# Editing an antibody against a Pseudovibrio integrase DNA-binding domain-containing protein

The target is an integrase DNA-binding domain-containing protein from an unclassified Pseudovibrio, possibly just one domain of it.

Target sequence: MATRLTNSDLKNFKYEGKRIRLSDSVEEGLLVTVGAKTKTFSVYVKVAGQRLYETLGYFPELSVDEAREKVRKMKKTLCAKG

Starting antibody Fv, numbered sequentially along each chain: VH: QVQLQESGPGLVKPSETLSLTCTVSGGSISTFLIEWGWIRQPPGKGLEWIGSIDFDGRTDYNPSLKSRVTISVDTSKNQFSLKMNSMTAADTAVYYCARDGIPFKEGRRLILTSSFGYWGQGTLVTVSS VL: QSALTQPPSVSGAPGQRVAISCTGSSANIGGGYPVHWYQQLPRTAPKLLIYGGNKSPSGVPDRFSGSQSGTSASLVITGLQPEDEADYFCQSYDSSLKSLVFGTGTKVTVL

Folding the sequences together gives this model.
Amino acid sequence: MATRLTNSDLKNFKYEGKRIRLSDSVEEGLLVTVGAKTKTFSVYVKVAGQRLYETLGYFPELSVDEAREKVRKMKKTLCAKG
Amino acid sequence: QVQLQESGPGLVKPSETLSLTCTVSGGSISTFLIEWGWIRQPPGKGLEWIGSIDFDGRTDYNPSLKSRVTISVDTSKNQFSLKMNSMTAADTAVYYCARDGIPFKEGRRLILTSSFGYWGQGTLVTVSS
Amino acid sequence: QSALTQPPSVSGAPGQRVAISCTGSSANIGGGYPVHWYQQLPRTAPKLLIYGGNKSPSGVPDRFSGSQSGTSASLVITGLQPEDEADYFCQSYDSSLKSLVFGTGTKVTVL
């Protein structure tokens, strides 16, 4: 289920013994995985009949807005090639 | 080991709706990055992709069929389903459910091919009066 | 008109090499979309043999290999065995149809 990601929610998100994956409702394809030690941004996109997955970086070193921008740039690059 | 099994009626009347269910065992329907698909094969003929549903519930359909096809997931039963409206004799085929194939890495990027690595045994659906 | 065309049949004696072509267009193979290959034994579901143009799943014999170049792809079977007698289908994505597409199919007969 997609939800609007915020830096505040990620900062306060408590790991409860199980990895949780959140999908951003603002930037389609942006994911965050909350684990015991890290909160990892990644991207999953389907462009031109291909599906791509890539790790983008970690919260809080990478903010939600910075992660969204990386996804937008990746999507533009994939569309220009295809 | 992931296994898929189709179930549903083998006979459908013209103009009615086909409903098929694929039961998945040996793995979770919600497995991250995995897509699940429906493919059909008229007797003695080739294969046609109907549509797919991914781990987040997003669907993608063959545009020639899209207006009458719905694919859905029931995570509590570990199943995904096909509904196809307005059936005609041309829709008589063996219907397969399948799971997508094998990813490979290119640098930091994981490429998830749209191939099908696991298939059900198939179920014949005949459209007849 | 099929987006991916294959010869209807090919044949070879045990131990021989056979090749199956999959001919597409700039909308599919020529656009850089990978080709996958399936074996379908009589009255069974297809089995993935080659994916991503030239990659083999675990458990597929080394005698099966794939390649693609330009607008075409090829599946090669070396050391042909009686159990290789089956139908073979290629598969790719077609950007004009916006759909996954399968080839017309090739029956391999072992003489």

All structures and binding effects here, however plausible, are computed rather than measured.

## Heavy-chain S114D

The short version for S114D: likely better binding. Ser114, in CDR-H3, only grazes the target's Gly49 and Arg51, whereas aspartate forms a salt bridge with Arg51. Nearby, heavy-chain Ile111 and light-chain Pro34 settle against the target's Gln50. Turning a marginal contact into a charge pair probably explains the gain, and this mutant becomes the working design.

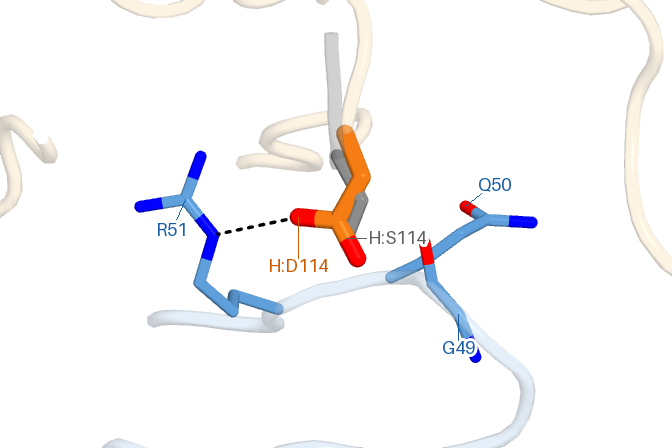
Heavy-chain S114D beside Gly49, Gln50 and Arg51, with the old side chain in gray, the new one in orange and target residues in blue. Throughout, dashed lines are the polar contacts of just the one model drawn; the discussion ignores those that don't recur across predictions.

## Heavy-chain D54G

In simulations of the complex, the D54G mutant is predicted to bind about as favorably as the working design. Neither aspartate nor glycine at this CDR-H2 position keeps hold of the target, so the side chain appears dispensable. Heavy-chain Asp60 picks up a salt bridge with the target's Lys46, to no evident benefit. The edit is not kept.

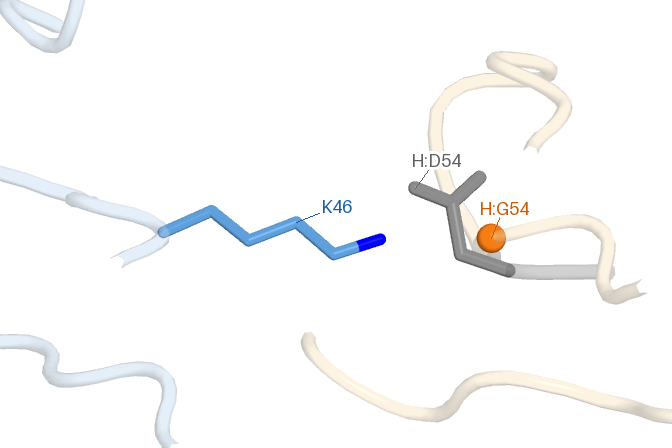
Heavy-chain D54G with the target's Lys46.

## Heavy-chain L33F + light-chain Y33W

Carrying L33F + Y33W, the antibody is predicted to be a far weaker binder than the working design. In CDR-H1, Leu33 rests against the target's Tyr44 and Tyr53 and makes a backbone hydrogen bond to Arg51. Phenylalanine adds contact with Arg51 and Leu52 but loses that bond. In CDR-L1, Tyr33 covers the target's Ala48 and Gly49, while tryptophan reaches only Ala48. Either larger ring may fit poorly, and both edits are dropped.

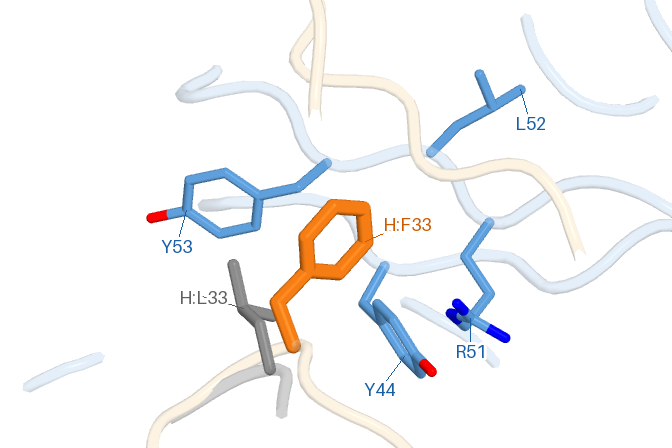
Heavy-chain L33F with the target's Tyr44, Arg51, Leu52 and Tyr53.

## Heavy-chain T113I

Compared with the working design, T113I produces much looser predicted binding. Thr113 in CDR-H3 makes a backbone hydrogen bond to the target's Arg51, which isoleucine merely brushes. Heavy-chain Arg108 also loses its salt bridge with the target's Glu54. Replacing a hydroxyl with a larger nonpolar group may therefore unsettle the loop more widely. Threonine stays.

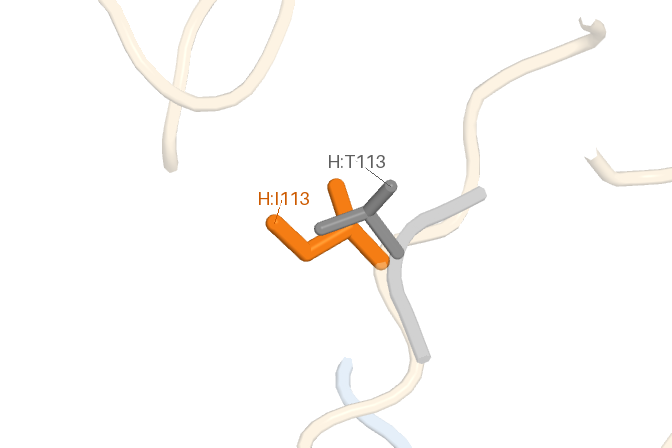
Heavy-chain T113I, with no target residue near enough to be drawn.

## Light-chain P34D

According to the structural model, P34D decreases binding to the target. Pro34 in CDR-L1 lies against the target's Gln50. Aspartate finds no lasting partner, and heavy-chain Ile111 loses Gln50 too. Proline's compact, rigid ring seems to suit this spot better than an unpaired charge, and it is retained.

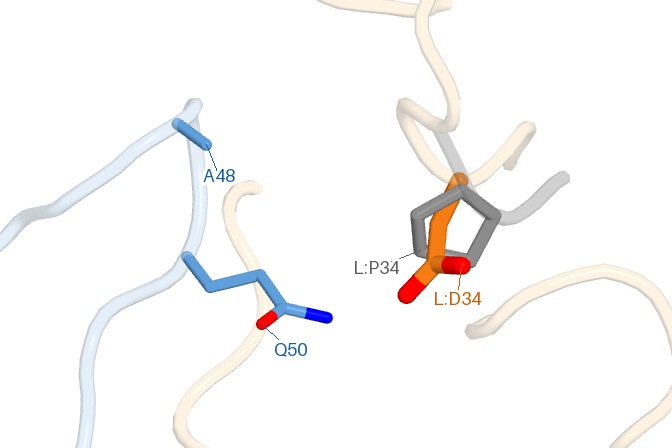
Light-chain P34D with the target's Ala48 and Gln50.

## Heavy-chain L33I

The short version for L33I: likely worse binding. Isoleucine still meets the target's Tyr44 and Tyr53, but the backbone hydrogen bond to Arg51 disappears. Elsewhere, heavy-chain Arg108 lets go of the target's Glu54. The two side chains are isomers, so this position appears sensitive to shape as well as to hydrophobicity. Leucine stays.

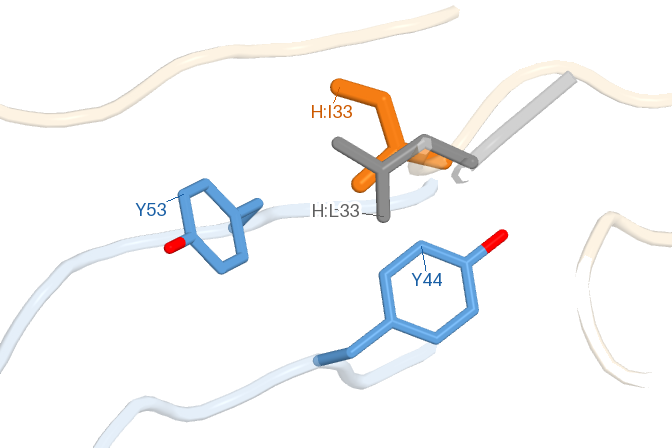
Heavy-chain L33I with the target's Tyr44 and Tyr53.

## Heavy-chain L110Y

In simulations, the L110Y mutant is predicted to bind less favorably than the working design. Both residues at this CDR-H3 position lean on the target's Tyr53 and hydrogen-bond with it, backbone to backbone. The larger ring gains no new partner, and neighboring heavy-chain Ile111 slips off the target's Gln50. These contacts do little to explain the decline, and the edit is discarded.

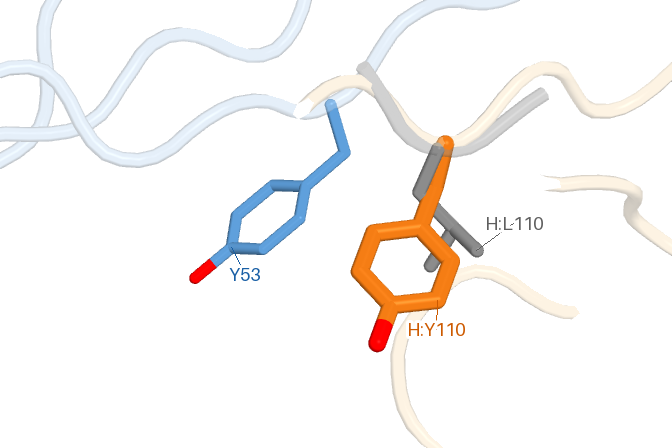
Heavy-chain L110Y with the target's Tyr53.

## Heavy-chain D54N

Carrying D54N, the antibody is predicted to bind much as the working design does. Asparagine removes the charge and comes just within reach of the target's Tyr44, while the target's Lys46 swaps its salt bridge from heavy-chain Glu35 to Asp60. Together with the glycine mutant, this suggests that position 54 contributes little. Aspartate remains.

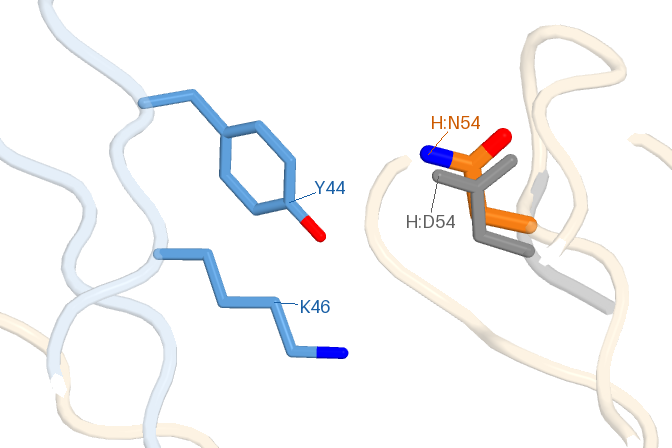
Heavy-chain D54N with the target's Tyr44 and Lys46.

## Heavy-chain I111L

Set against the working design, I111L produces looser predicted binding. Ile111 in CDR-H3 spans the target's Gln50 and Leu52, but leucine keeps only Leu52. Heavy-chain Arg108 also parts from the target's Glu54. Isoleucine branches closer to the backbone, which favors an extended chain and may help hold this stretch against the target's strand. It is retained.

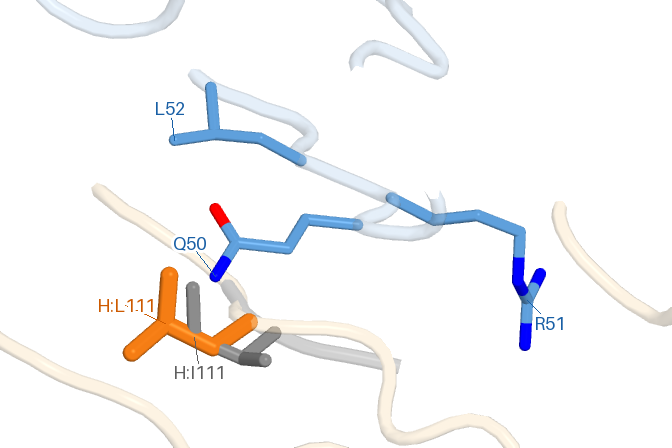
Heavy-chain I111L with the target's Gln50, Arg51 and Leu52.

## Heavy-chain D56F + light-chain K55R

According to the structural model, D56F + K55R increases binding to the target. In CDR-H2, Asp56 has a salt bridge with the target's Arg21. Phenylalanine gives that up to lie across Arg21, Ser23 and Leu31, where a ring can cover both leucine and the flat face of arginine. Heavy-chain Glu35 also trades its salt bridge with the target's Lys46 for a hydrogen bond to Tyr44.

Position 55 in CDR-L2 stays clear of the target as either lysine or arginine. Phe56 is thus the more obvious explanation, but neither edit is tested alone. Both enter the working design.

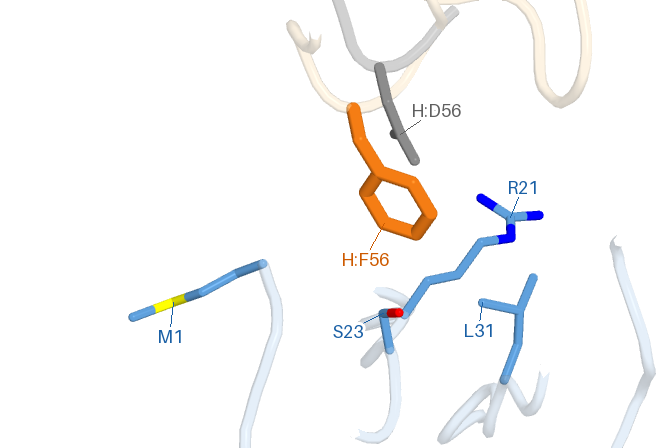
Heavy-chain D56F with the target's Met1, Arg21, Ser23 and Leu31.

## Light-chain Y93E

The short version for Y93E: likely better binding. By this stage, Tyr93 in CDR-L3 has no consistent contact with the target. Glutamate forms a salt bridge with the target's Lys46, putting an idle position to use. The new charge pair apparently outweighs the loss of the backbone hydrogen bond from heavy-chain Thr113 to the target's Arg51. The edit is carried forward.

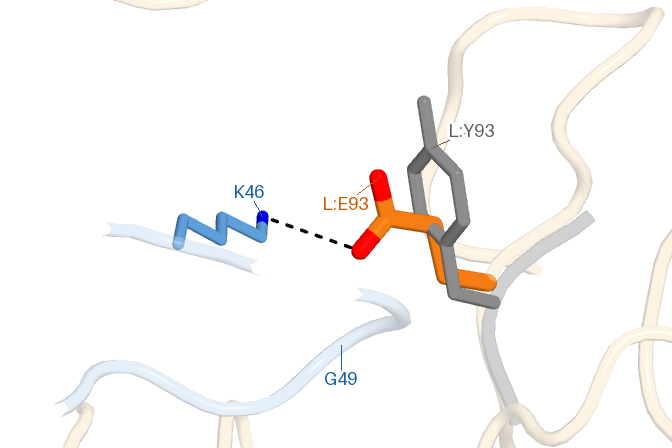
Light-chain Y93E with the target's Lys46 and Gly49.

## Heavy-chain R109Y

In simulations, the R109Y mutant is predicted to bind less favorably than the working design. Arg109 in CDR-H3 rests on the target's Leu52 and forms a salt bridge with Glu54. Tyrosine touches Leu52, Glu54 and Met74 but cannot supply the positive charge. Wider contact seems not to repay the lost salt bridge, so arginine stays.

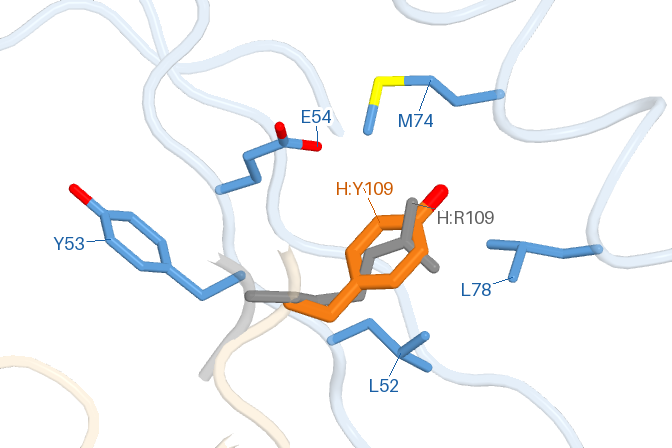
Heavy-chain R109Y with the target's Leu52, Tyr53, Glu54, Met74 and Leu78.

## Heavy-chain L112W

Carrying L112W, the antibody is predicted to be a weaker binder than the working design. Like leucine, tryptophan at this CDR-H3 position sits against the target's Arg51 and shares a backbone hydrogen bond with it. Heavy-chain Thr113 and Asp114 even gain backbone hydrogen bonds to the target. The contacts do not explain the decline, though the bulky ring may be hard to accommodate. The edit is dropped.

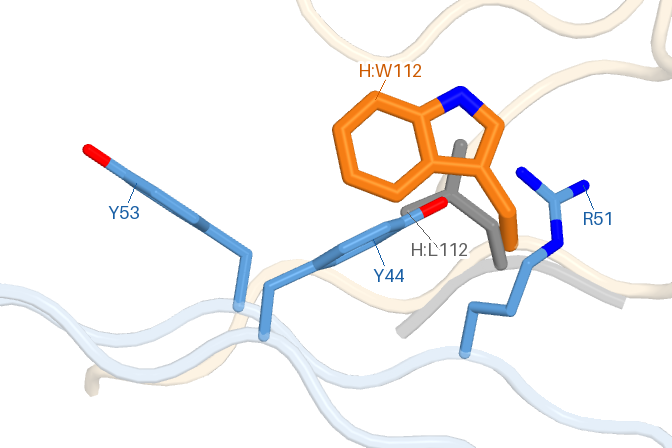
Heavy-chain L112W with the target's Tyr44, Arg51 and Tyr53.

## Heavy-chain R108K + light-chain Y33L

Compared with the working design, R108K + Y33L produces roughly equivalent predicted binding. Lysine in CDR-H3 preserves arginine's contact and salt bridge with the target's Glu54, suggesting that either positive side chain can serve. Leucine in CDR-L1 keeps the target's Ala48 but not Gly49, and light-chain Pro34 loses the target's Gln50. The pair appears tolerated, although opposing effects could cancel. Neither edit is adopted.

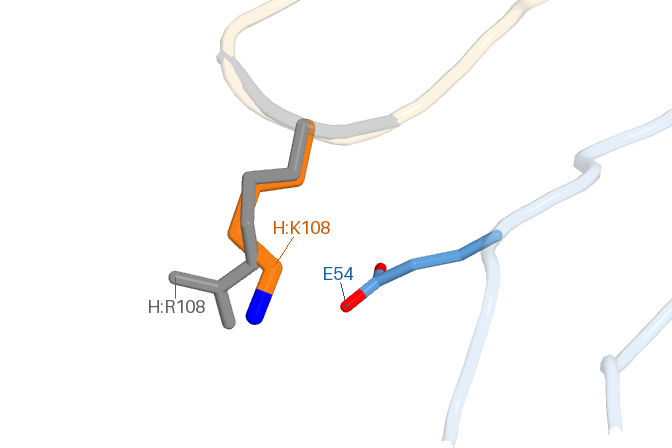
Heavy-chain R108K with the target's Glu54.

## Heavy-chain I111D

According to the structural model, I111D sharply decreases binding to the target. Ile111 now rests on the target's Gln50, whereas aspartate makes only glancing contact with Arg51 and forms no salt bridge. Heavy-chain Arg109 also loses its salt bridge with the target's Glu54. An unpaired charge is probably a poor substitute for isoleucine's branched, nonpolar shape, and the edit is rejected.

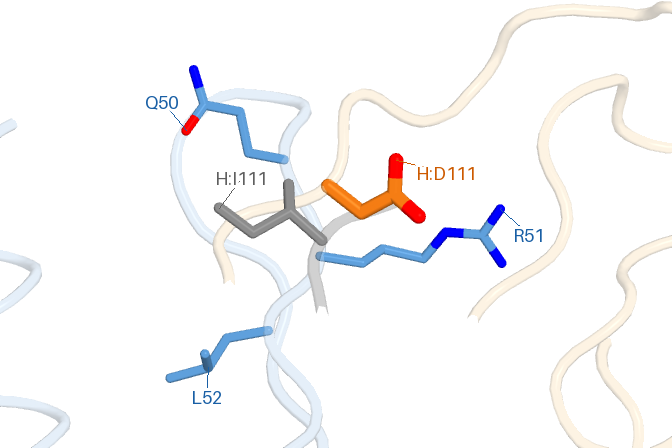
Heavy-chain I111D with the target's Gln50, Arg51 and Leu52.

## Heavy-chain L33F

The short version for L33F on its own: likely worse binding. This time phenylalanine keeps the backbone hydrogen bond to the target's Arg51, along with the Tyr53 contact, but leaves Tyr44. That target tyrosine also loses heavy-chain Phe55 and meets Phe32 instead. Since both isoleucine and phenylalanine fall short, leucine's particular shape seems to matter, and it stays.

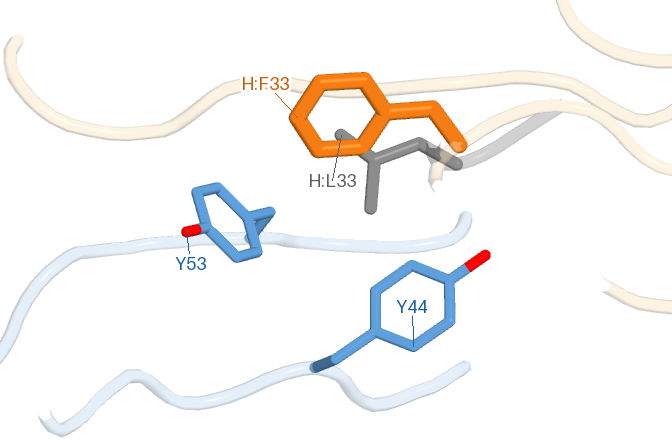
Heavy-chain L33F with the target's Tyr44 and Tyr53.

## Heavy-chain F56S + D114Y

In simulations, the F56S + D114Y mutant is predicted to bind about as favorably as the working design. Serine gives up Phe56's contacts with the target's Arg21, Ser23 and Leu31. Tyrosine replaces Asp114's salt bridges to the target's Lys46 and Arg51 with broad contact across Lys46, Gly49, Gln50 and Arg51. A gain at one site may offset a loss at the other, or both may matter little. Neither edit is kept.

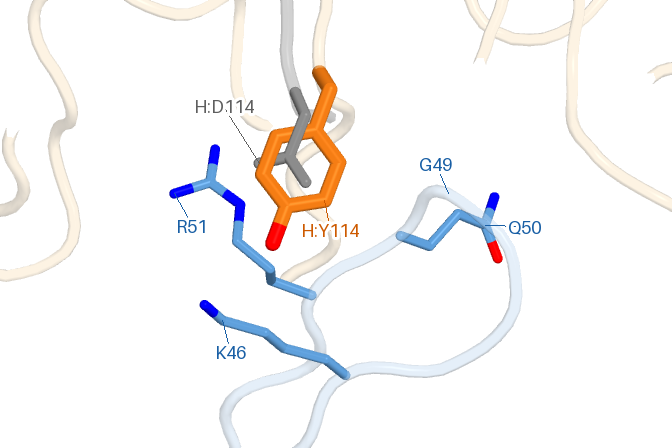
Heavy-chain D114Y with the target's Lys46, Gly49, Gln50 and Arg51.

## Heavy-chain I111R

Carrying I111R, the antibody is predicted to be a weaker binder than the working design. Where isoleucine rests on the target's Gln50, arginine hydrogen-bonds to it and also reaches Leu52. These contacts alone do not account for the decline. As with leucine and aspartate, the cost may lie in losing isoleucine's branching near the backbone. Isoleucine stays.

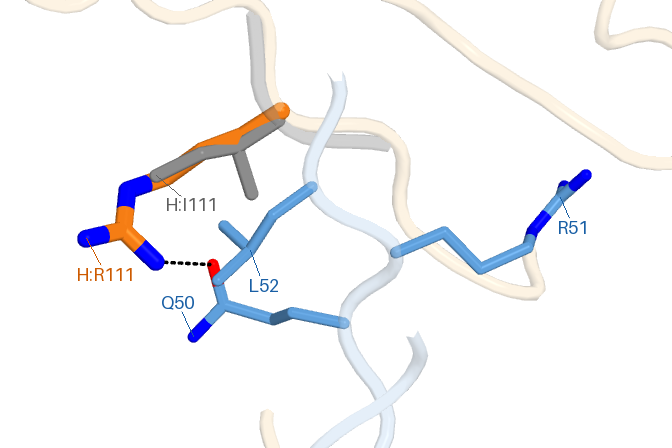
Heavy-chain I111R with the target's Gln50, Arg51 and Leu52.

## The final design

The best design overall combines heavy-chain D56F + S114D with light-chain K55R + Y93E. It is predicted to bind far better than the starting antibody, with a confidently modelled interface.

Final sequence: VH: QVQLQESGPGLVKPSETLSLTCTVSGGSISTFLIEWGWIRQPPGKGLEWIGSIDFFGRTDYNPSLKSRVTISVDTSKNQFSLKMNSMTAADTAVYYCARDGIPFKEGRRLILTDSFGYWGQGTLVTVSS VL: QSALTQPPSVSGAPGQRVAISCTGSSANIGGGYPVHWYQQLPRTAPKLLIYGGNRSPSGVPDRFSGSQSGTSASLVITGLQPEDEADYFCQSEDSSLKSLVFGTGTKVTVL

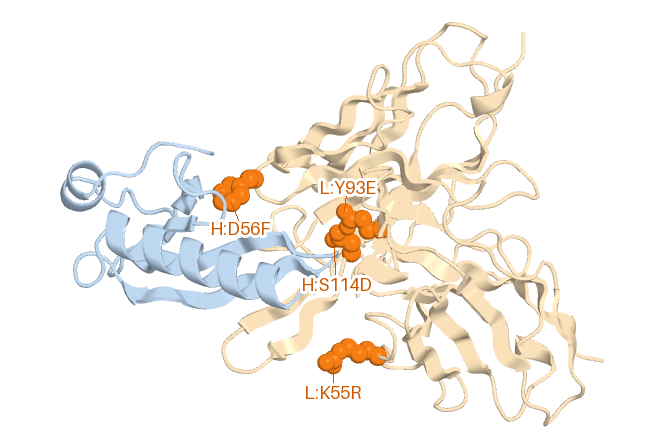
The whole final complex, with the target in pale blue, the antibody in pale orange and side chains that differ from the start as orange spheres.

## What this target wants

The predictions favor a CDR-H3 that runs along the target's strand from Gln50 to Glu54. Heavy-chain Leu110 and Leu112 make backbone hydrogen bonds with the target's Tyr53 and Arg51, and Ile111 rests on Gln50. These positions, like heavy-chain Leu33 beside the target's Tyr44 and Tyr53, do best with their original aliphatic side chains.

They also favor well-placed opposite charges. The target's Arg51 pairs with heavy-chain Glu35, Asp100 and Asp114, and its Lys46 with heavy-chain Asp114 and light-chain Glu93. Its Glu54 suits positive residues at heavy-chain 108 and 109.

Heavy-chain Phe32 and Phe56 cover the target's Arg21 and Leu31, while light-chain Tyr33 and Pro34 cover Ala48 to Gln50. The evidence for Phe56, Tyr33 and lysine at 108 comes only from paired edits, and tyrosine may be an alternative at heavy-chain 114.

The predictions argue against larger rings at heavy-chain 33, 109, 110 and 112, charges at heavy-chain 111, aspartate at light-chain 34 and isoleucine at heavy-chain 113. Even swaps between leucine and isoleucine are costly at heavy-chain 33 and 111. The clearest predicted gains come from giving an underused position an acidic side chain within reach of the target's Lys46 or Arg51.